The starting design was a nanobody modelled against a bacterial DUF433 domain-containing protein, on a largely helical surface.

Target sequence: MGTLDQHIDVTPGIVGGKPRIAGHRITVSDIVIWHDRMGKSADEIATEYDLSLSDIHAALAYYFDHRSEIDQTINDGREFLDALRKTTPSKLASKINQNRAA

Starting nanobody: DVQLVESGGGLVQPGGSLRLSCAASGRTPGLMIMGWFRQAPGKEREFIGAIVIFLDETTYAVSEKGRFTISRDNSKNTLYLQMNSLRPEDTAVYYCAAQRSLADGNFPNDPDYWGQGTLVTVSS

Backbone model:
Amino acid sequence: MGTLDQHIDVTPGIVGGKPRIAGHRITVSDIVIWHDRMGKSADEIATEYDLSLSDIHAALAYYFDHRSEIDQTINDGREFLDALRKTTPSKLASKINQNRAA
Amino acid sequence: DVQLVESGGGLVQPGGSLRLSCAASGRTPGLMIMGWFRQAPGKEREFIGAIVIFLDETTYAVSEKGRFTISRDNSKNTLYLQMNSLRPEDTAVYYCAAQRSLADGNFPNDPDYWGQGTLVTVSS
Repeated sequence: MGTLDQHIDVTPGIVGGKPRIAGHRITVSDIVIWHDRMGKSADEIATEYDLSLSDIHAALAYYFDHRSEIDQTINDGREFLDALRKTTPSKLASKINQNRAA
Repeated sequence: DVQLVESGGGLVQPGGSLRLSCAASGRTPGLMIMGWFRQAPGKEREFIGAIVIFLDETTYAVSEKGRFTISRDNSKNTLYLQMNSLRPEDTAVYYCAAQRSLADGNFPNDPDYWGQGTLVTVSS
């Protein structure tokens, strides 16, 4: 078992089966976006999201070993926006009419 | 954690304009998606549009007719909705919503965070 297996989980049904920080719903893609695209330091991410520096560097190492997979996940943001354009009120209403007010 | 606070709602005459604001506050901003919804009295909540922050790209629901524009202030993590040519049927509570992660595609169906809403009334 490699050291990255202690930090990174892939679990069907959790966050779409995408690689994530073990024990968290934060994905490798989230870390890459925050760090590489939004310019947050590993220290900032660790503090903001209650992660260890080991978690963050494991995610970045995982990214470099799985670049095409992770890059595709990041590009899904554009496909996500295209899908949103086609969302009908009845489909949306069935999900968001749940009352979350305290 | 993260709070979303909408402002800028109010009473406006038909044909008028309003600009709504949504300020993200709390522990830290790090949101990947922010968007606008509305809910008219007795109606289902309706998606208006959203921005994917790290792509700086916006999209709007197909039903949107181009009267509304979404923009963002990078320095303050504040989302705006510019509404022009307002009509009585635009009367609704307008909600800001946000998502921290792109994973599992829960936005717009179950966003991580919701604002409390701001009322817009368009009355002749």

With each chain numbered sequentially, not by an antibody scheme, the binder's CDR1 lay against target Asp30, Ile33, Trp34 and Glu48, while CDR2 reached Met38, Ile74, Arg78 and Leu81. CDR3 spanned the target from Arg25 and Trp34 to Phe80 and Leu84, and framework residues met the stretch from Leu84 to Ile96. All structures and effects described here were computed, not measured, with each model judged at its binding interface.

## Mutant 1: M32N+N109Y

Predicted binding was weaker with M32N+N109Y. Binder Met32 had rested on target Asp30, Ile33 and Trp34, and binder Asn109 on target Lys95. The mutant could not be placed reliably. A short, polar asparagine may have been a poor substitute for methionine on that partly nonpolar patch, but the two mutations were not separated.

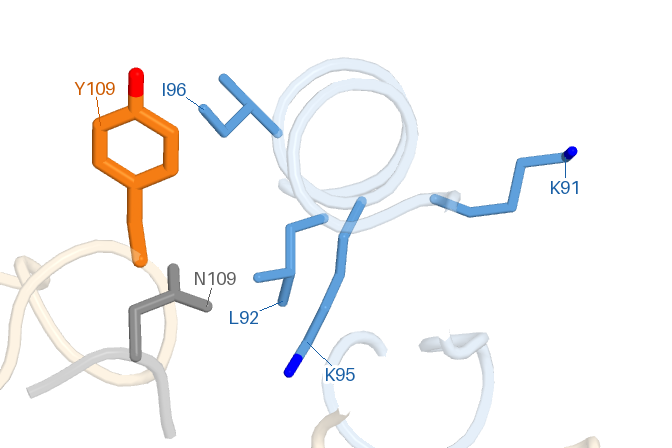
N109Y, with the old side chain in gray, the new one in orange, and target Lys91, Leu92, Lys95 and Ile96 in blue. Each close-up shows one of several predicted models, with close polar atoms joined by dashes; the text counts only contacts that most of the models share.

## Mutant 2: L55F+R100L

L55F+R100L was strongly disfavored by the calculation. In the starting design, Leu55 of CDR2 lay against target Arg78, and Arg100 of CDR3 against target Trp34 and Tyr49. Without a dependable model of the mutant, the loss could not be assigned to either the added bulk or the shorter, uncharged side chain.

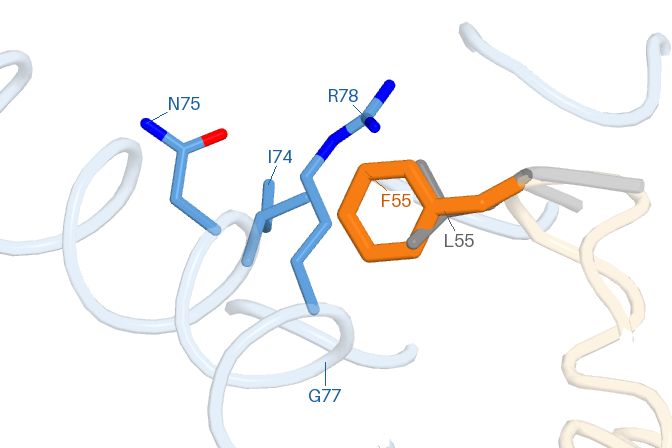
L55F, overlaid on the earlier pose, near target Ile74, Gly77 and Arg78.

## Mutant 3: F107I

F107I came out behind in the prediction. Phe107 of CDR3 had nestled against target Phe80 and Leu84. The mutant's position was uncertain, but since isoleucine is also hydrophobic, the result suggested that this patch preferred the reach or flat face of a ring.

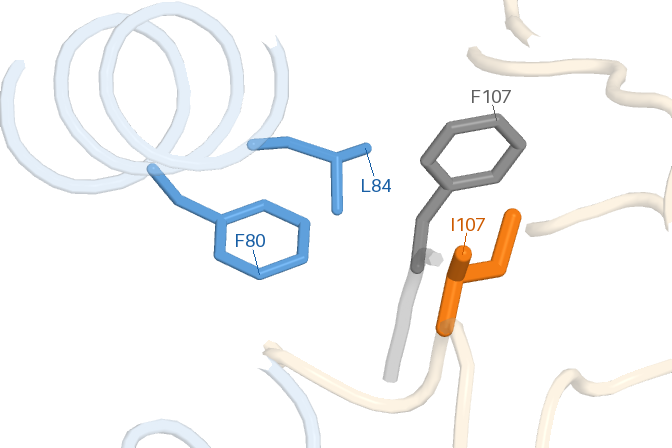
F107I beside target Phe80 and Leu84.

## Mutant 4: T59I

T59I was predicted to destabilize the complex. Thr59 of CDR2 had touched target Leu81 and Arg85 and formed a hydrogen bond to the Leu81 backbone. Isoleucine is larger and lacks the hydroxyl. Either difference could have mattered, and no trustworthy geometry emerged to distinguish them.

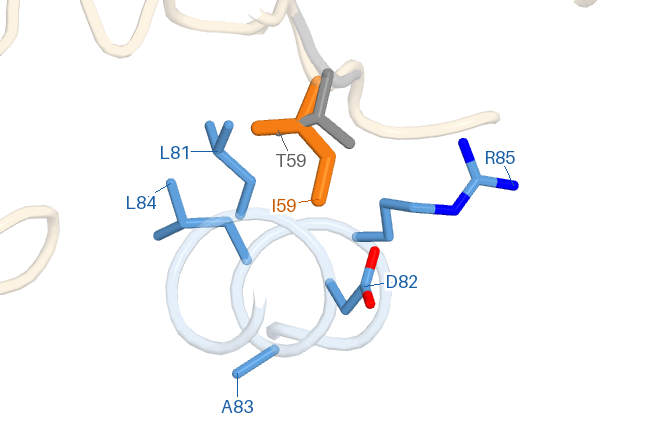
T59I, overlaid on the earlier pose, along target Leu81 to Arg85.

## Mutant 5: D104G

D104G left predicted binding about the same and was not kept. Asp104 of CDR3 had contacted target Val15 and made a salt bridge with Arg25, whereas glycine only grazed the area. Elsewhere, binder Leu102 gained a backbone hydrogen bond to target Asp30, and packing shifted around target Gly77, Phe80 and Leu84. The salt bridge was perhaps worth little, or these adjustments offset its loss.

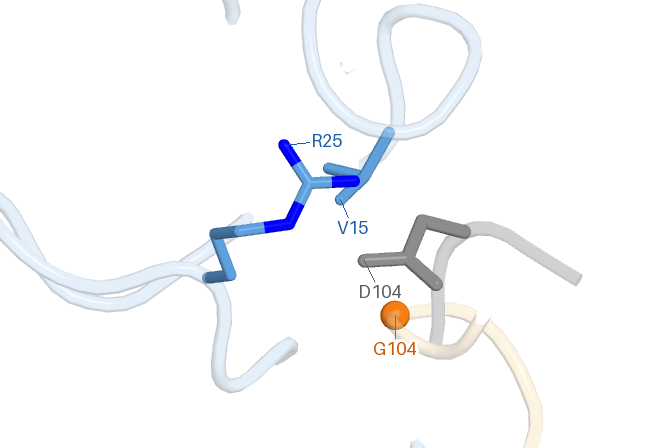
D104G near target Val15 and Arg25, with the old binder overlaid on the new pose.

## Mutant 6: G30F+R100W

Predicted binding was much stronger with G30F+R100W, and this mutant became the working design. Gly30 of CDR1 had offered only a backbone hydrogen bond to target Trp34. Phenylalanine kept that bond and set its ring among target Trp34, Lys40, Glu44, Ile45, Glu48 and Tyr49. Such a site can enclose a nonpolar group, since even its charged residues have hydrocarbon stems.

At binder position 100, tryptophan stayed on target Trp34 and exchanged Tyr49 for Ile26. A few contacts elsewhere lapsed, including the hydrogen bond from binder Thr59. The newly filled site was a plausible source of the gain, although this pair alone could not establish that.

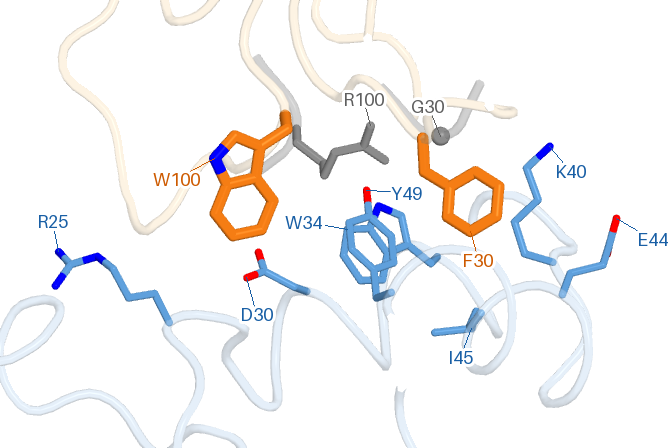
G30F+R100W among target Arg25, Asp30, Trp34, Lys40, Glu44, Ile45 and Tyr49.

## Mutant 7: F30G

The predicted effect of F30G was strongly negative. It removed the binder's ring from the site around target Trp34, Ile45 and Tyr49, and no convincing bound arrangement was found. Because binder Trp100 remained, the tryptophan evidently could not sustain the gain alone.

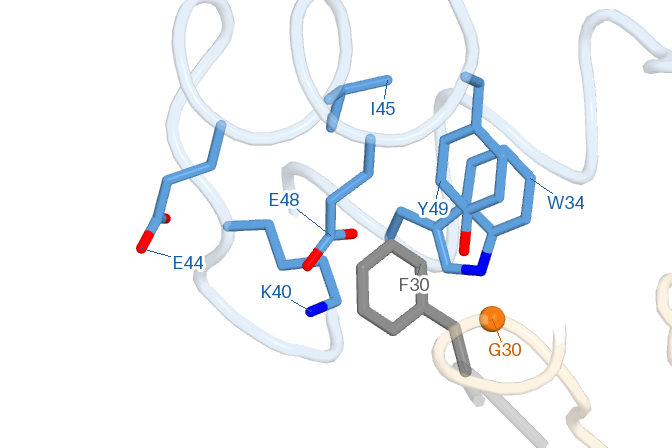
F30G with target Trp34, Lys40, Glu44, Ile45, Glu48 and Tyr49.

## Mutant 8: F30I+A103K

F30I+A103K fell far behind the working design in the prediction. Branched isoleucine may have fitted poorly where the flat ring had met target Trp34 and Tyr49. In CDR3, lysine put a positive charge where Ala103 had touched target Lys18, inviting repulsion. Both explanations were tentative, as the mutant's placement was unresolved.

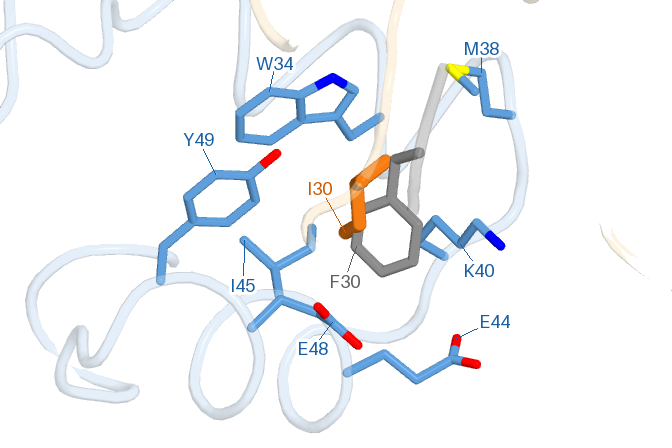
F30I amid target Trp34, Met38, Lys40, Ile45 and Tyr49.

## Mutant 9: N109T

The calculation was essentially indifferent to N109T, which was not carried forward. Asn109 of CDR3 only brushed target Leu92 and Ala93, and threonine only Ala93. Binder Thr59 regained its hydrogen bond to target Leu81 without evident benefit. Exchanging small polar residues at this edge of the interface seemed to matter little.

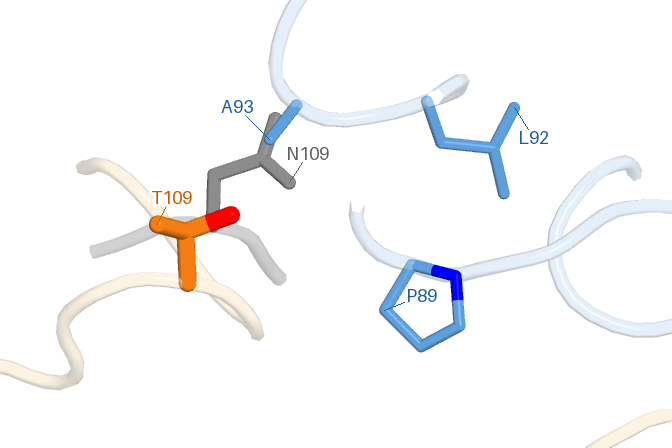
N109T near target Pro89, Leu92 and Ala93.

## Mutant 10: F30G+D104G

F30G+D104G was predicted to destabilize the complex greatly. Binder Gly30 made backbone hydrogen bonds to target Trp34 and Tyr49, but the ring's packing was gone. So were the salt bridge to target Arg25 and a backbone hydrogen bond between binder Val62 and target Arg85. Since D104G alone had been neutral in the starting design, the missing ring was the likelier cause.

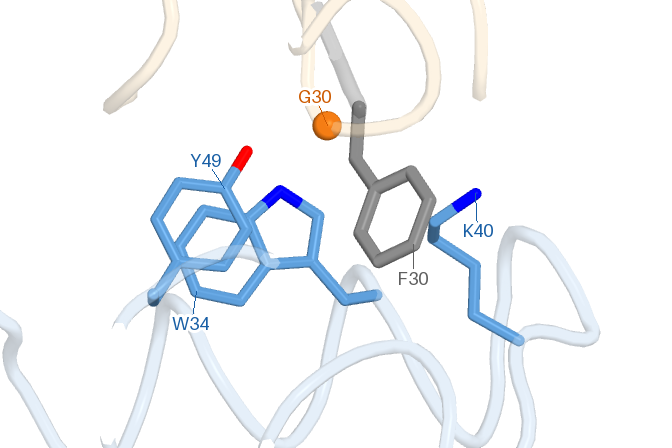
F30G near target Trp34, Lys40 and Tyr49, with the old binder overlaid on the new pose.

## Mutant 11: F30Q+W100M

With F30Q+W100M, predicted binding was much weaker. Two binder rings that had contacted target Trp34 were replaced by flexible chains, and the model was too uncertain to show new contacts. Polar glutamine probably suited the site around target Ile45 poorly, though the methionine's share was unknown.

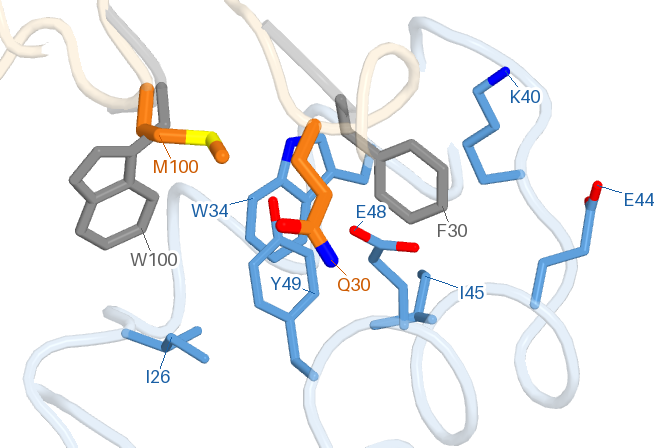
F30Q+W100M, overlaid on the earlier pose, with target Ile26, Trp34, Ile45 and Tyr49.

## Mutant 12: A103F

A103F was favored by the calculation and joined G30F+R100W in the working design. Ala103 of CDR3 had reached only target Lys18. Phenylalanine kept that contact and extended to target Ser29, Asp30, Ile33, Thr73 and Ile74, bridging two helical segments. Binder Trp100 also gained contact with target Asp30, and binder Thr59 recovered its hydrogen bond. The ring probably helped by covering nonpolar surface beyond the reach of a methyl group.

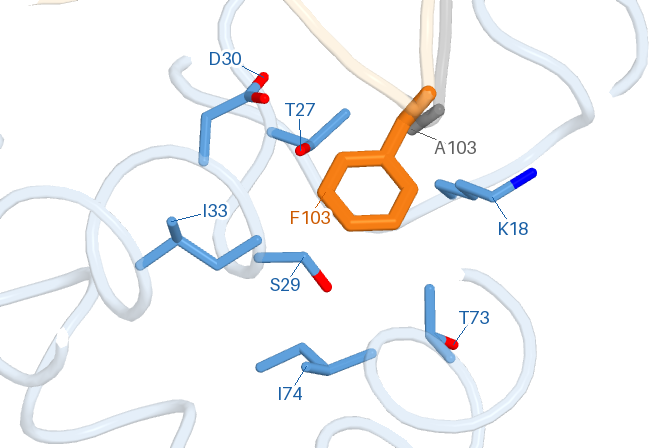
A103F among target Lys18, Ser29, Asp30, Ile33, Thr73 and Ile74.

## Mutant 13: F30G+F103Y

F30G+F103Y had a large negative predicted effect. Binder Gly30 retained only the backbone hydrogen bond to target Trp34. Binder Tyr103 touched target Lys18 and Thr73 and hydrogen-bonded to the Thr73 backbone, but no longer met Ser29, Asp30, Ile33 or Ile74. Accommodating the hydroxyl may have displaced the ring, although this mutant could not separate that cost from the loss of Phe30.

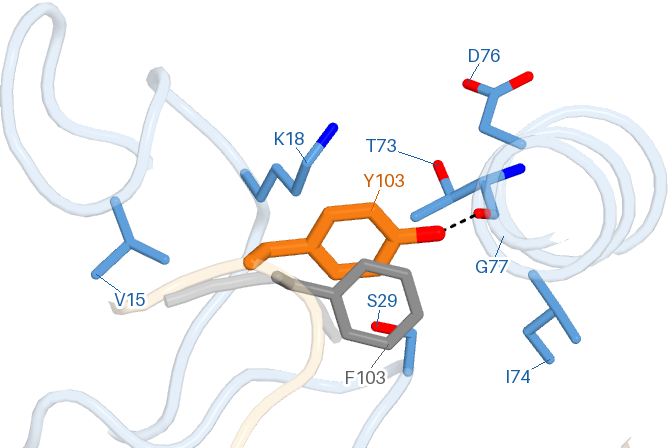
F103Y with target Lys18, Ser29, Thr73 and Ile74.

## Mutant 14: L102N

The calculation strongly disfavored L102N. Leu102 of CDR3 had covered target Gly77 and Phe80, whereas asparagine lay against target Ile33. Its binder neighbors suffered too: Trp100 and Phe103 both lost contact with target Asp30, and Phe103 with target Ile33. A helical glycine leaves a shallow hollow that leucine can fill, and this fit may have steadied the adjoining loop.

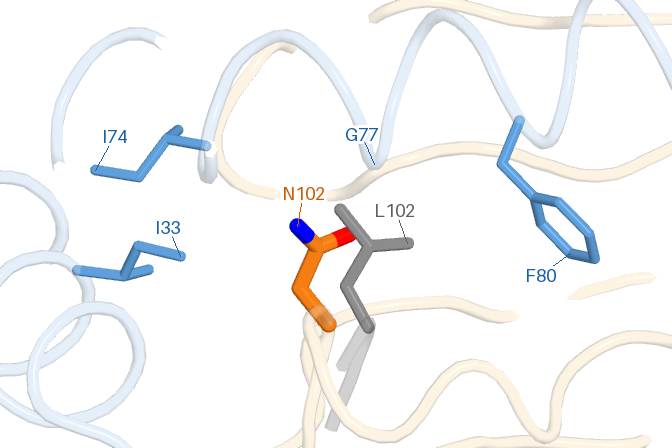
L102N near target Ile33, Ile74, Gly77 and Phe80.

## Mutant 15: F54Y+D104K

F54Y+D104K came out far behind in the prediction. At CDR2 position 54, tyrosine stayed on target Ile33 and Met38 but traded Arg37 for contact with Ile74 and a hydrogen bond to its backbone. In CDR3, Lys104 replaced the salt bridge to target Arg25 with a close pair of positive charges, while binder Leu102 and Phe103 lost some packing. Repulsion would explain why glycine had been tolerated at 104 and lysine perhaps was not, but the tyrosine may also have contributed.

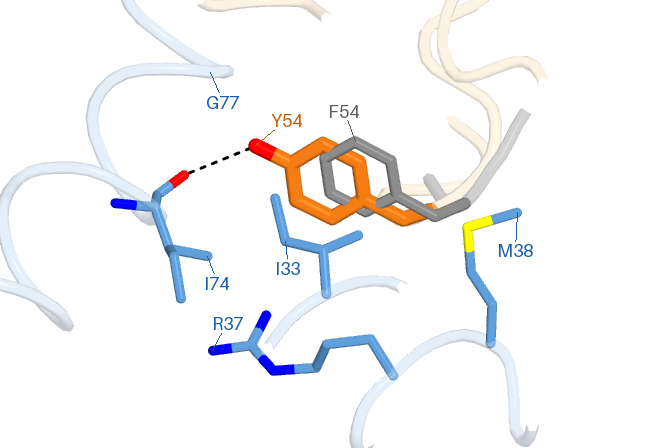
F54Y beside target Ile33, Arg37, Met38 and Ile74.

## Mutant 16: W100R

Predicted binding was little changed by W100R, and the working design kept tryptophan. Binder Trp100 had lain against target Arg25, Ile26, Asp30 and Trp34. Arginine instead formed a salt bridge with target Asp30 and leaned on Trp34 and Tyr49. Charge pairing apparently made up for the lost ring, which also pointed to G30F as the main contributor in mutant 6.

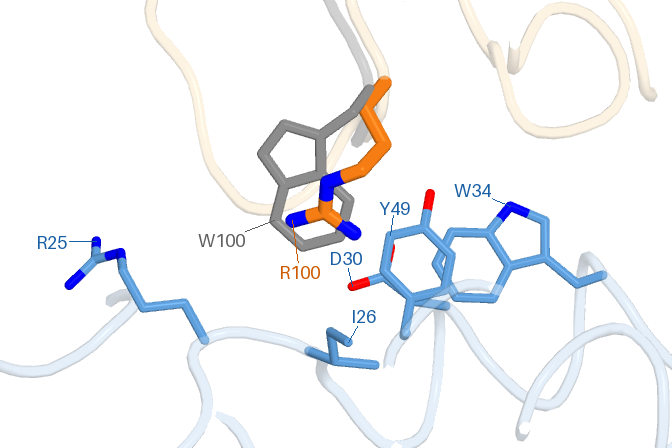
W100R with target Arg25, Ile26, Asp30, Trp34 and Tyr49.

## Mutant 17: F30H

F30H weakened predicted binding. Binder His30 made backbone hydrogen bonds to target Trp34 and Tyr49 and rested against both of them and Lys40, but lost the contacts with Glu44, Ile45 and Glu48. The smaller, more polar ring seemed to fill only part of the site.

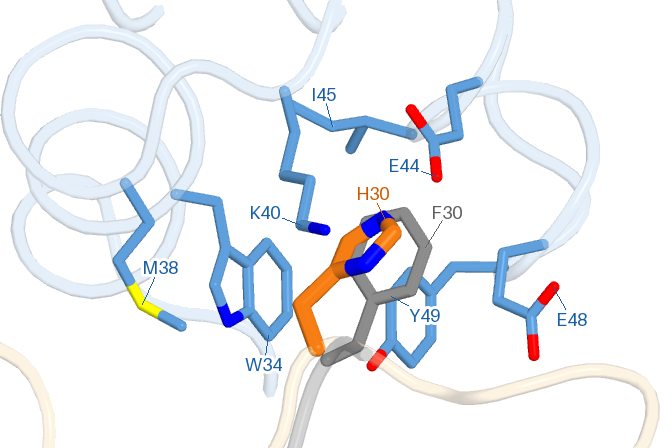
F30H among target Trp34, Lys40, Glu44, Ile45, Glu48 and Tyr49.

## Mutant 18: F30G

F30G, now made with binder Phe103 present, was disfavored by the calculation. The backbone hydrogen bond to target Trp34 survived, but all the ring's packing was lost. The penalty was milder than in mutant 7, perhaps because Phe103 supplied a second anchor. It was also milder than in mutant 13, suggesting that Tyr103 had carried a cost of its own.

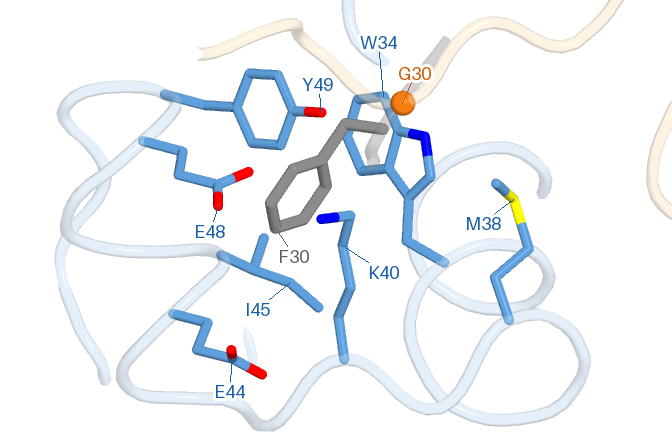
F30G beside target Trp34, Met38, Lys40, Ile45 and Tyr49.

## The design and its target

The best design overall carried G30F+R100W+A103F. Its predicted binding was much stronger than that of the starting nanobody, and its interface was modelled with confidence.

Final sequence: DVQLVESGGGLVQPGGSLRLSCAASGRTPFLMIMGWFRQAPGKEREFIGAIVIFLDETTYAVSEKGRFTISRDNSKNTLYLQMNSLRPEDTAVYYCAAQWSLFDGNFPNDPDYWGQGTLVTVSS

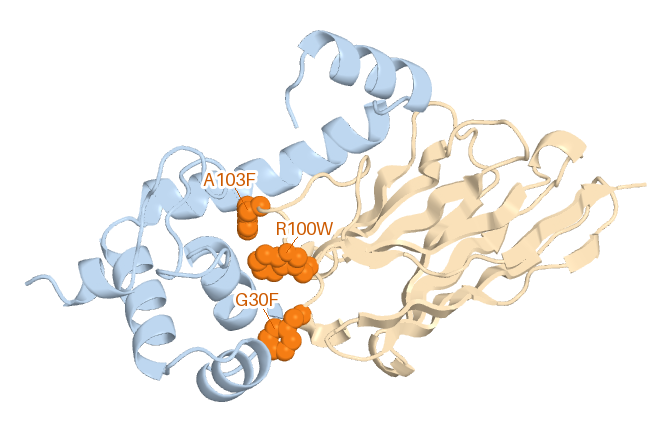
The whole final complex, with the target in pale blue, the binder in pale orange, and the side chains changed by G30F+R100W+A103F as orange spheres.

The predictions favored a binder with hydrophobic side chains at three positions. Phe30 filled the site around target Trp34, Ile45 and Tyr49, Phe103 bridged target Ile33 and Ile74, and Leu102 covered target Gly77 and Phe80. They also favored keeping binder Phe107 against target Phe80 and Leu84, and the small, hydroxyl-bearing Thr59 beside target Leu81. Isoleucine served less well at both.

Other binder positions allowed more freedom. Position 100 accepted tryptophan or arginine, 109 accepted asparagine or threonine, and 104 accepted aspartate or, in the starting design, glycine. The calculations argued against a smaller or more polar residue at 30 and a polar one at 102. Less directly, through paired mutations, they argued against tyrosine at 103 and positive charges facing target Lys18 or Arg25. On this surface, mutants that gained a hydrogen bond while giving up a well-seated phenylalanine at 30 were consistently predicted to bind more weakly.